Client: The target is the Holliday junction nuclease RuvC from Fuhrmanvirinae: MPILTMGIDQSLSCTGVVLHQVEDDGSRAVVYSETISTTKDPSKSPIADTIIRSKIIADKLLDIQICWQPDYVALENLSYGSVGSATRNLAVLFGVICTTMGLQDPNAVPPTTLKKFATGNGKATKKEVLEAIDREDPAFYNFLTKVTLKGGRHDLADAFWIAKWIENENRKKP

The starting minibinder is: MVDLSKLSPEERERAIKEFEEAIKADPPLYKLVMSFGSGEQALVLASNGIPFIVRRENGEIVVELND

This is the structural model for those sequences.
């Protein structure tokens, strides 16, 4: 049975999205990838800006979900530290995405777990996470080398591994 | 995956045009592509195995082969 997974590396400025498919014959491919960008509007209060940008991102993610109907959706989990507005903004974004996409109990991978999954090292650099794709999916790695850093190269790399992570989690089930 | 190096210029042009029409004929995909902002692009693998890069320029859909 084919398995289609959607990995989301969310942030207000640049959200990476990857749809990854495994066919019945075991062949694997990225079937869709996109970056979603928003910019801060200084004329709005910080919370209004965050809510508006979160809605824009979530609506686009819903459109992608409708297009491909993935079997599983996964996101990067929130990192619980004592940081201020950045953590609050990510929590708002996370909640708006999940409610918009109908994800009441979302599959969320902690950042260190993702890095360890991708590279074997929970403290891997962004470059190492990206480079690990070359062994797993050389065609997608080649595409990513043409994407600029501002265009979301690393955001797409993380999204790829999130999609692969949730695929692997569901291949373990009896 | 289709080996793009084996497509003639005419086959490449036909593949691009056919996929452009396929996007326009698929309302959810068309809506998604028309939502792209400046500098945004998507990699899309067509059902025939051909990888395309899709973006929007001057209000129009632009489709290229990913080779």
């Amino acid at each position: 049975m084919p398995i289609l997974t959607m990995g989301i590396d969310q942030s207000l400025s640049c959200t990476g999205v990857v749809l990854h498919q495994v066919e019945d014959d075991g062949s694997r491919a990225v079937v869709y990838s996109e970056t979603i960008s928003t910019t801060k509007d200084p004329s709005k209060s910080p919370i209004a800006d965050t809510i508006i940008r979160s809605k824009i991102i979530a609506d686009k993610l819903l459109d992608i979900q409708i297009c491909w109907q993935p079997d599983y959706v996964a996101l990067e989990n929130l990192s619980y530290g004592s940081v201020g507005s950045a953590t609050r903004n990510l929590a708002v974004l996370f909640g708006v995405i999940c409610t918009t996409m109908g994800l009441q109990d979302p599959n969320a991978v902690p950042p260190t777990t993702l890095k360890k999954f991708a590279t074997g090292n929970g403290k891997a650099t962004k470059k190492e996470v990206l480079e690990a794709i070359d062994r797993e999916d050389p065609a997608f790695y080649n595409f990513l080398t043409k994407v600029t850093l501002k265009g979301g190269r690393h955001d797409l790399a993380d999204a790829f591994w999130i999609a692969k992570w949730i695929e692997n989690e569901n291949r373990k089930k009896p | 995956m289709v080996d793009l190096s084996k497509l003639s210029p005419e086959e490449r042009e036909r593949a691009i045009k056919e996929f452009e029409e396929a996007i326009k004929a698929d309302p959810p995909l068309y809506k998604l592509v028309m939502s792209f902002g400046s500098g945004e692009q998507a990699l899309v693998l067509a059902s025939n195995g051909i990888p395309f890069i899709v973006r929007r320029e001057n209000g129009e859909i632009v489709v290229e082969l990913n080779d």

Consultant: All structures and binding effects here are computational predictions rather than laboratory measurements.

Client: The first candidate is L43→F. The binder's L43, in its first strand, pairs backbones with target S33 and rests against target F140 and F143.

Consultant: It is a much better predicted binder and becomes the best design so far. F43 keeps those contacts and adds target V30, so the larger ring probably fills this hydrophobic patch more fully. Binder N66 also gains hydrogen bonds to target A139 and K146, though binder L29 and L32 leave target W68.

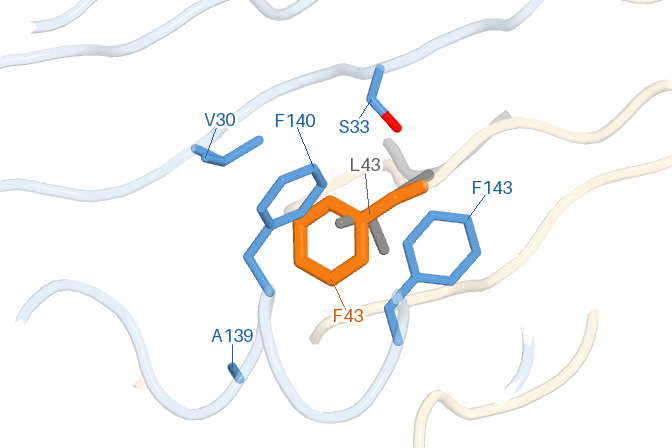
L43→F beside target V30, S33, F140 and F143, with the old side chain gray, the new one orange and target residues blue. The close-ups each come from a single predicted structure, whose polar contacts are dashed; some don't hold up in repeat predictions, and the text doesn't count them.

Client: What about A42→K with F43→V? A42 lies against target Y32, and F43 holds the contacts you just described.

Consultant: The pair is predicted to be very harmful and is dropped. No reliable bound arrangement emerges. Losing the ring or crowding in a long lysine could each be responsible.

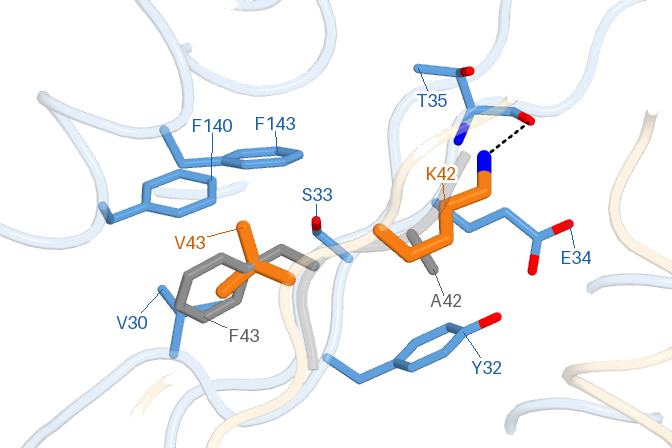
F43→V and A42→K near target V30, Y32, F140 and F143.

Client: And Q41→A with P51→A? Loop residue Q41 touches target F143, while P51, in the second strand, has no lasting target contact.

Consultant: This is a better predicted binder, and both substitutions carry forward. A41 only grazes the target, A51 stays clear, and binder N66 trades its hydrogen bond with target K146 for one with target N142. The contacts don't clearly explain the gain.

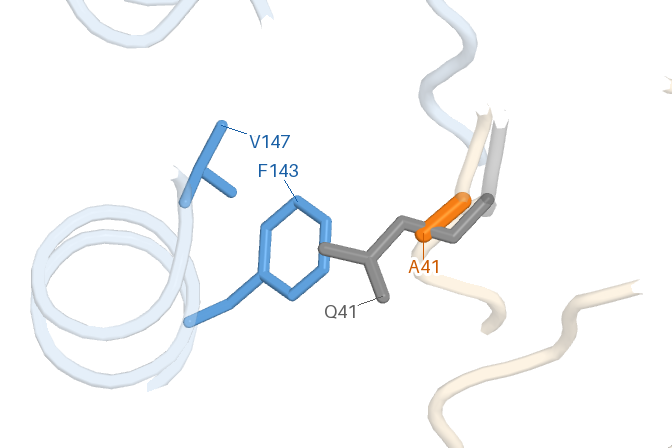
Q41→A near target F143 and V147.

Client: Next come F36→W, F43→L and L45→F. Loop residue F36 meets target E34, F43 covers the hydrophobic patch, and L45 pairs with and leans on target V31.

Consultant: Predicted binding is far poorer, so none stays. W36 adds a hydrogen bond to target Y32, but L43 leaves the patch for that tyrosine, and positions 43 and 45 both lose their backbone bonds. Disrupted strand pairing is the likely cost.

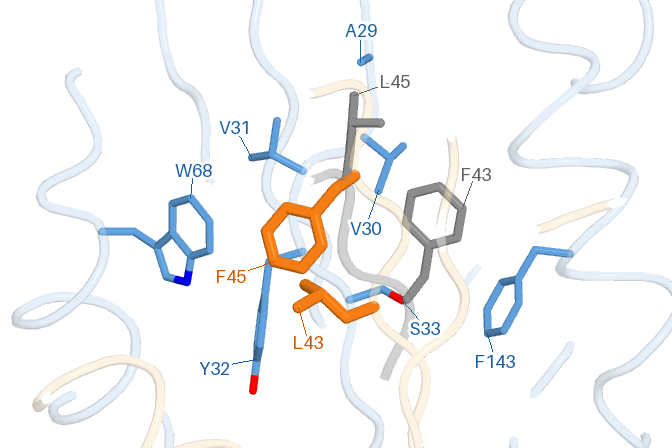
F43→L and L45→F near target V30, V31, Y32, S33 and F143.

Client: How do P28→D, F36→L and E40→S fare? P28, in the second helix, touches target C67, and F36 touches target E34. Loop residue E40 also lies near E34, touching target T35 and bonding to the backbone of target S37.

Consultant: Together they are predicted to be helpful, giving the new best design so far. D28 and L36 keep the same partners, while S40 hydrogen-bonds to target T35. Removing a negative charge beside target E34 may relieve repulsion, though no substitution is isolated.

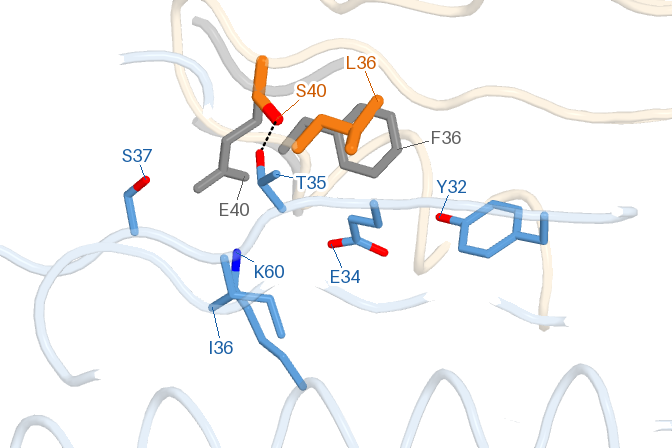
E40→S and F36→L near target E34, T35, S37 and K60.

Client: Consider F19→T, S35→A and N48→S. Only S35, in the second helix, engages the target, through a backbone hydrogen bond to its K60.

Consultant: Predicted binding is about the same, and they are not adopted. A35 keeps the bond, which needs no serine hydroxyl, and the other two remain out of contact.

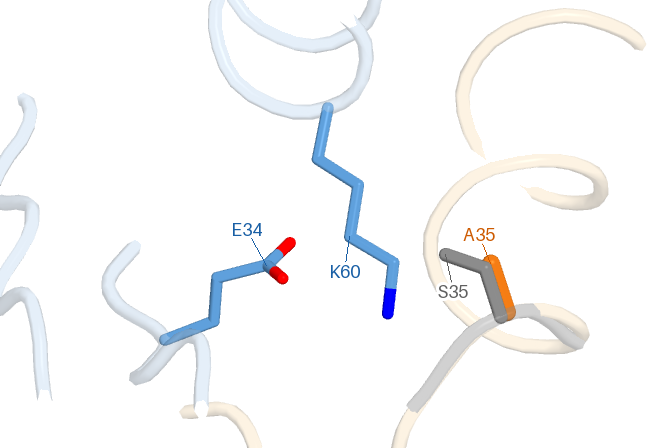
S35→A beside target E34 and K60.

Client: What of A41→N, L45→F and D67→N? A41 sits against target F143, L45 pairs with target V31, and the terminal D67 makes a backbone bond to target K146.

Consultant: That is a poorer predicted binder and is set aside. The old contacts survive, F45 adds target A29, and N67 adds a bond to target N142, so the contacts leave the decline unexplained.

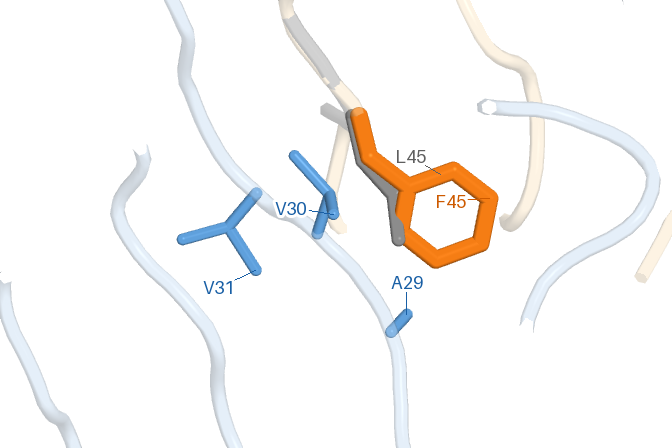
L45→F beside target A29, V30 and V31.

Client: Now F43→A with N66→Q. F43 fills the hydrophobic patch, while N66, in the tail, touches target F143 and hydrogen-bonds to target N142 and the backbone of target A139.

Consultant: These are predicted to be very harmful and are discarded. A43 keeps its backbone pairing but loses target V30 and F140. Q66 loses both hydrogen bonds, and binder S40 lets go of target T35. An underfilled patch and a loosened tail could both contribute.

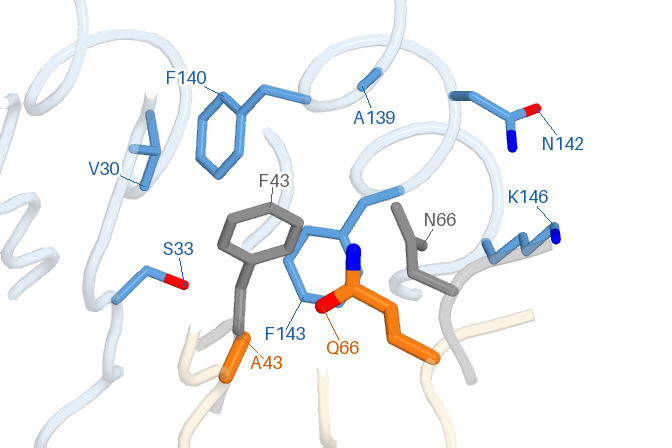
F43→A and N66→Q near target V30, A139, F140, N142 and F143.

Client: How about V44→L, N48→S and R56→K? Strand residue V44 lies on target Y32, and the others have no regular target contact.

Consultant: They are predicted to be harmless, with no gain, so the best design so far stands. L44 also reaches target W68, suggesting room for a larger side chain, while S48 and K56 stay off the interface.

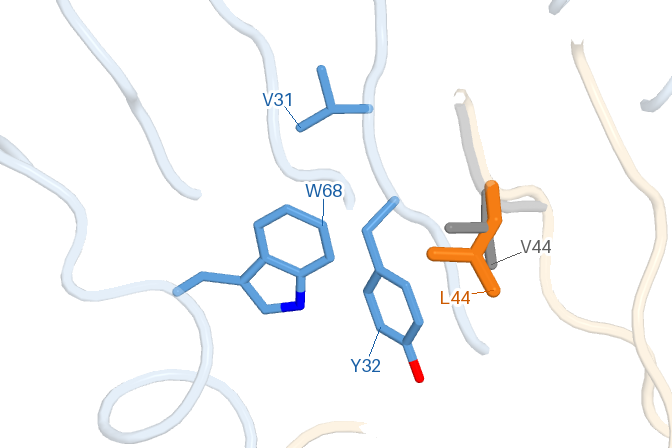
V44→L beside target V31, Y32 and W68.

Client: Take A41→E, A42→V and L45→A. The old residues touch target F143, Y32 and V31, respectively.

Consultant: The result is a much poorer predicted binder, which is not kept. E41 hardly reaches target F143, V42 additionally meets target S33 and E34, and A45 still pairs with target V31. Binder S40 and N66 each lose a hydrogen bond. Extra bulk at 42 may displace the strand, but the new charge or the shortened residue 45 could also matter.

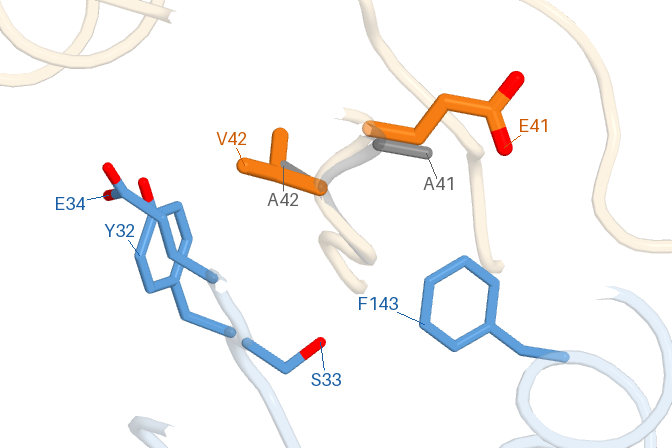
A42→V and A41→E near target Y32, S33, E34 and F143.

Client: And S40→Q with N66→F? S40 hydrogen-bonds to target T35, and N66 to target A139 and N142.

Consultant: Predicted binding is much poorer, so both are dropped. Q40 bonds to target T35 and S37. F66 lies against target N142, F143 and K146 but cannot make asparagine's side-chain hydrogen bonds, and binder F43 loses target F140. Those losses may outweigh the added contacts.

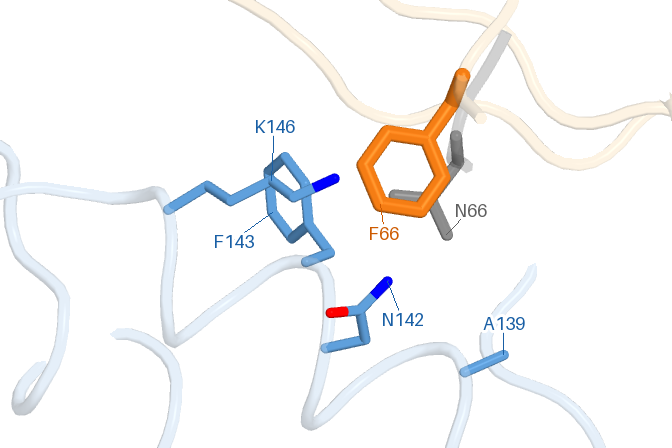
N66→F among target A139, N142, F143 and K146.

Client: What happens with D28→E, L29→R and L32→F in the second helix? D28 touches target C67, L29 brushes target Y32 and C67, and L32 nestles among target Y32, D63, I64 and C67.

Consultant: The set is predicted to be very harmful and is left behind. E28 and R29 make no lasting contact, F32 keeps only target I64, and binder K31 loses its salt bridge to target D63. The bulkier residues probably push the helix away.

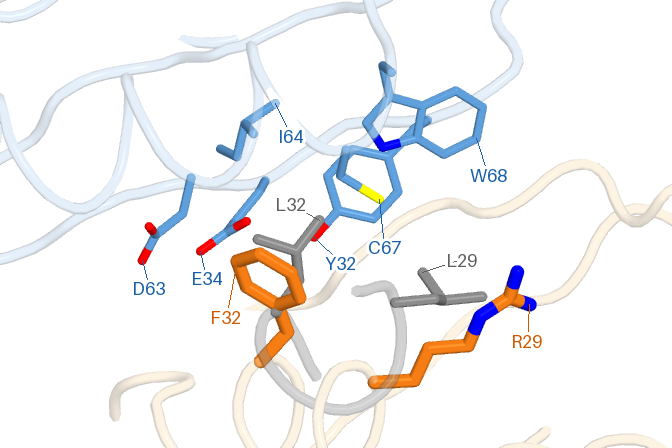
L32→F and L29→R near target Y32, D63, I64, C67 and W68.

Client: What about D28→R and L32→M, starting from those same contacts?

Consultant: This candidate is a poorer predicted binder and is not retained. R28 still touches target C67, while M32 trades target D63 for W68. The reversed charge or methionine's flexibility might be the cost, but the contacts don't settle it.

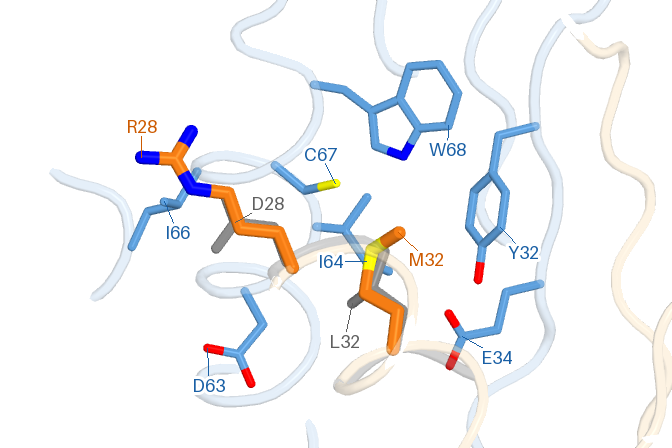
L32→M and D28→R near target D63, I64, C67 and W68.

Client: And D26→N alone? This loop residue has no consistent target contact.

Consultant: It is predicted to be neutral and is not adopted. N26 also stays clear of the target, so the charge here seems to matter little.

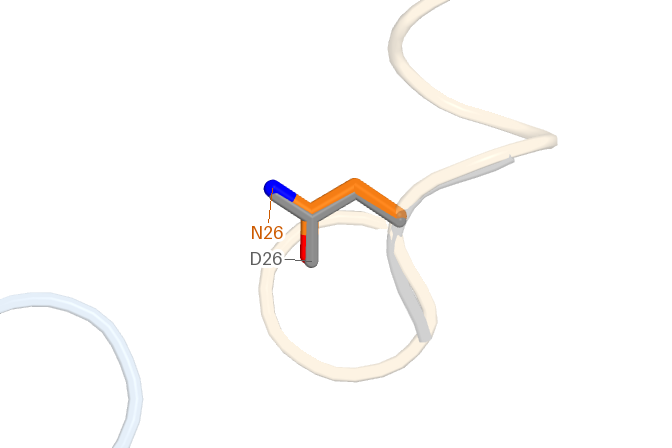
D26→N, with no target residue close enough to be drawn.

Client: Next are A42→T and F43→I. A42 rests on target Y32, and F43 on target V30, F140 and F143.

Consultant: They make a far poorer predicted binder, and neither is kept. T42 exchanges its packing for a hydrogen bond to the backbone of target S33, I43 misses target V30, and binder S40 and N66 each lose a bond. Branched side chains may fit badly here, though their effects cannot be separated.

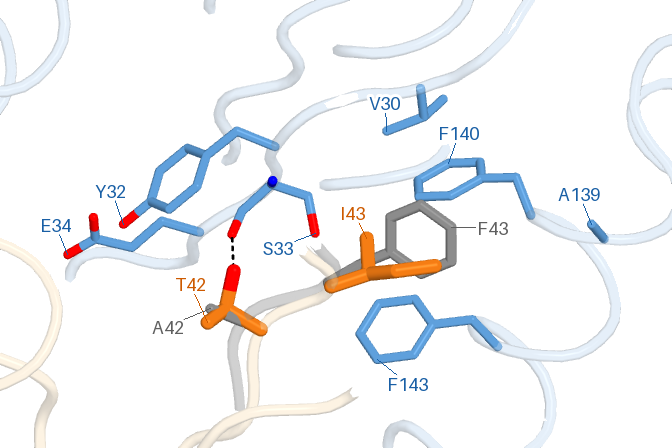
F43→I and A42→T near target V30, Y32, S33, F140 and F143.

Client: How do V33→I, S35→A and V44→L do? Helix residue V33 has no stable target contact, S35 bonds to target K60, and V44 touches target Y32.

Consultant: Predicted binding is essentially unchanged, so the best design so far remains. I33 skims target Y32, A35 retains the backbone bond, and L44 again reaches target W68. These conservative changes appear to be tolerated.

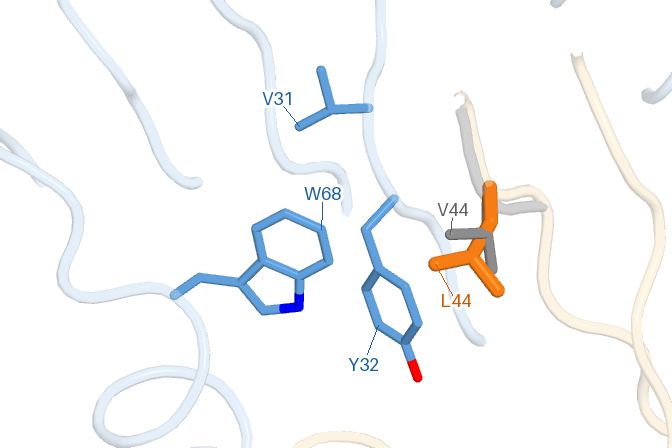
V44→L next to target V31, Y32 and W68.

Client: What of M1→I with A41→Y? M1 touches target A139, and A41 target F143.

Consultant: The pair is predicted to be harmful and is dropped. I1 leaves target A139 and only brushes target A29. Y41 still meets target F143, but binder S40 loses its bond to target T35, perhaps because the bulky ring shifts the loop.

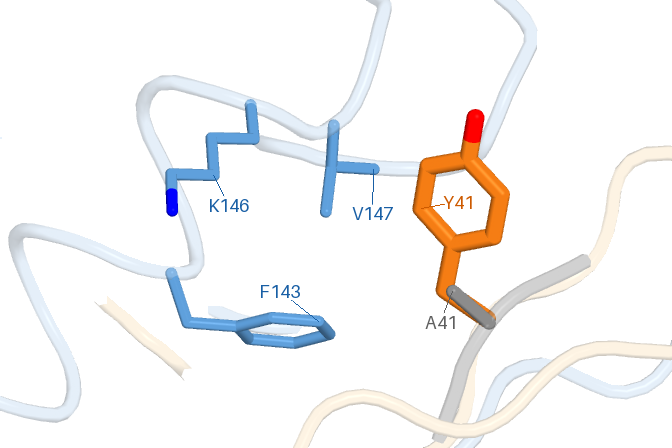
A41→Y near target F143, K146 and V147.

Client: And L32→V alone? L32 contacts target Y32, D63, I64 and C67.

Consultant: It is predicted to be harmless but no better, so leucine stays. V32 swaps target C67 for W68, which binder L29 now touches too. A smaller aliphatic residue apparently suffices.

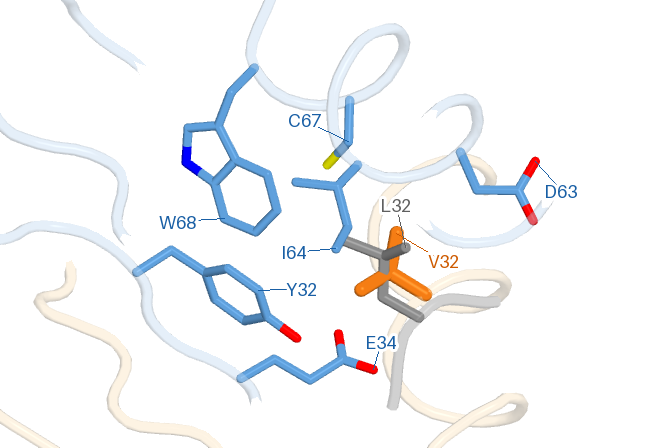
L32→V among target Y32, D63, I64, C67 and W68.

Client: Which design is best overall?

Consultant: The one carrying P28→D, F36→L, E40→S, Q41→A, L43→F and P51→A, a much better predicted binder than the starting design: MVDLSKLSPEERERAIKEFEEAIKADPDLYKLVMSLGSGSAAFVLASNGIAFIVRRENGEIVVELND

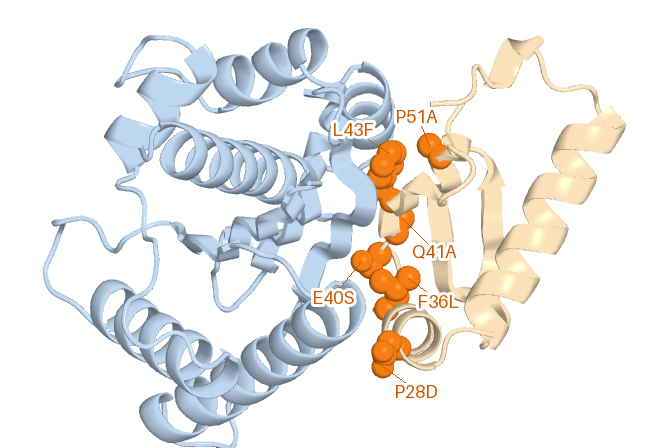
The final complex, with the target pale blue, the binder pale orange and side chains that differ from the start as orange spheres.

Client: So what does this target want from a binder?

Consultant: The predictions favor a strand whose residues 43 and 45 pair with target S33 and V31, with phenylalanine at 43 covering target V30, F140 and F143. That ring is the only improvement isolated to one substitution. The binder's helix does well with leucine or valine at 32 against target Y32 and I64, and K31 bridging to target D63.

Evidence from combined substitutions favors alanine at 41 and 42, leucine at 45, a small uncharged serine at 40 bonding to target T35, and asparagine at 66 bonding to target A139 and N142. Position 44 accepts valine or leucine, and 35 serine or alanine.

The predictions argue against giving up the ring at 43 and, more tentatively, against enlarging 41 or 42, placing an aromatic residue at 32, or trading the hydrogen bonds of 66 for bulk.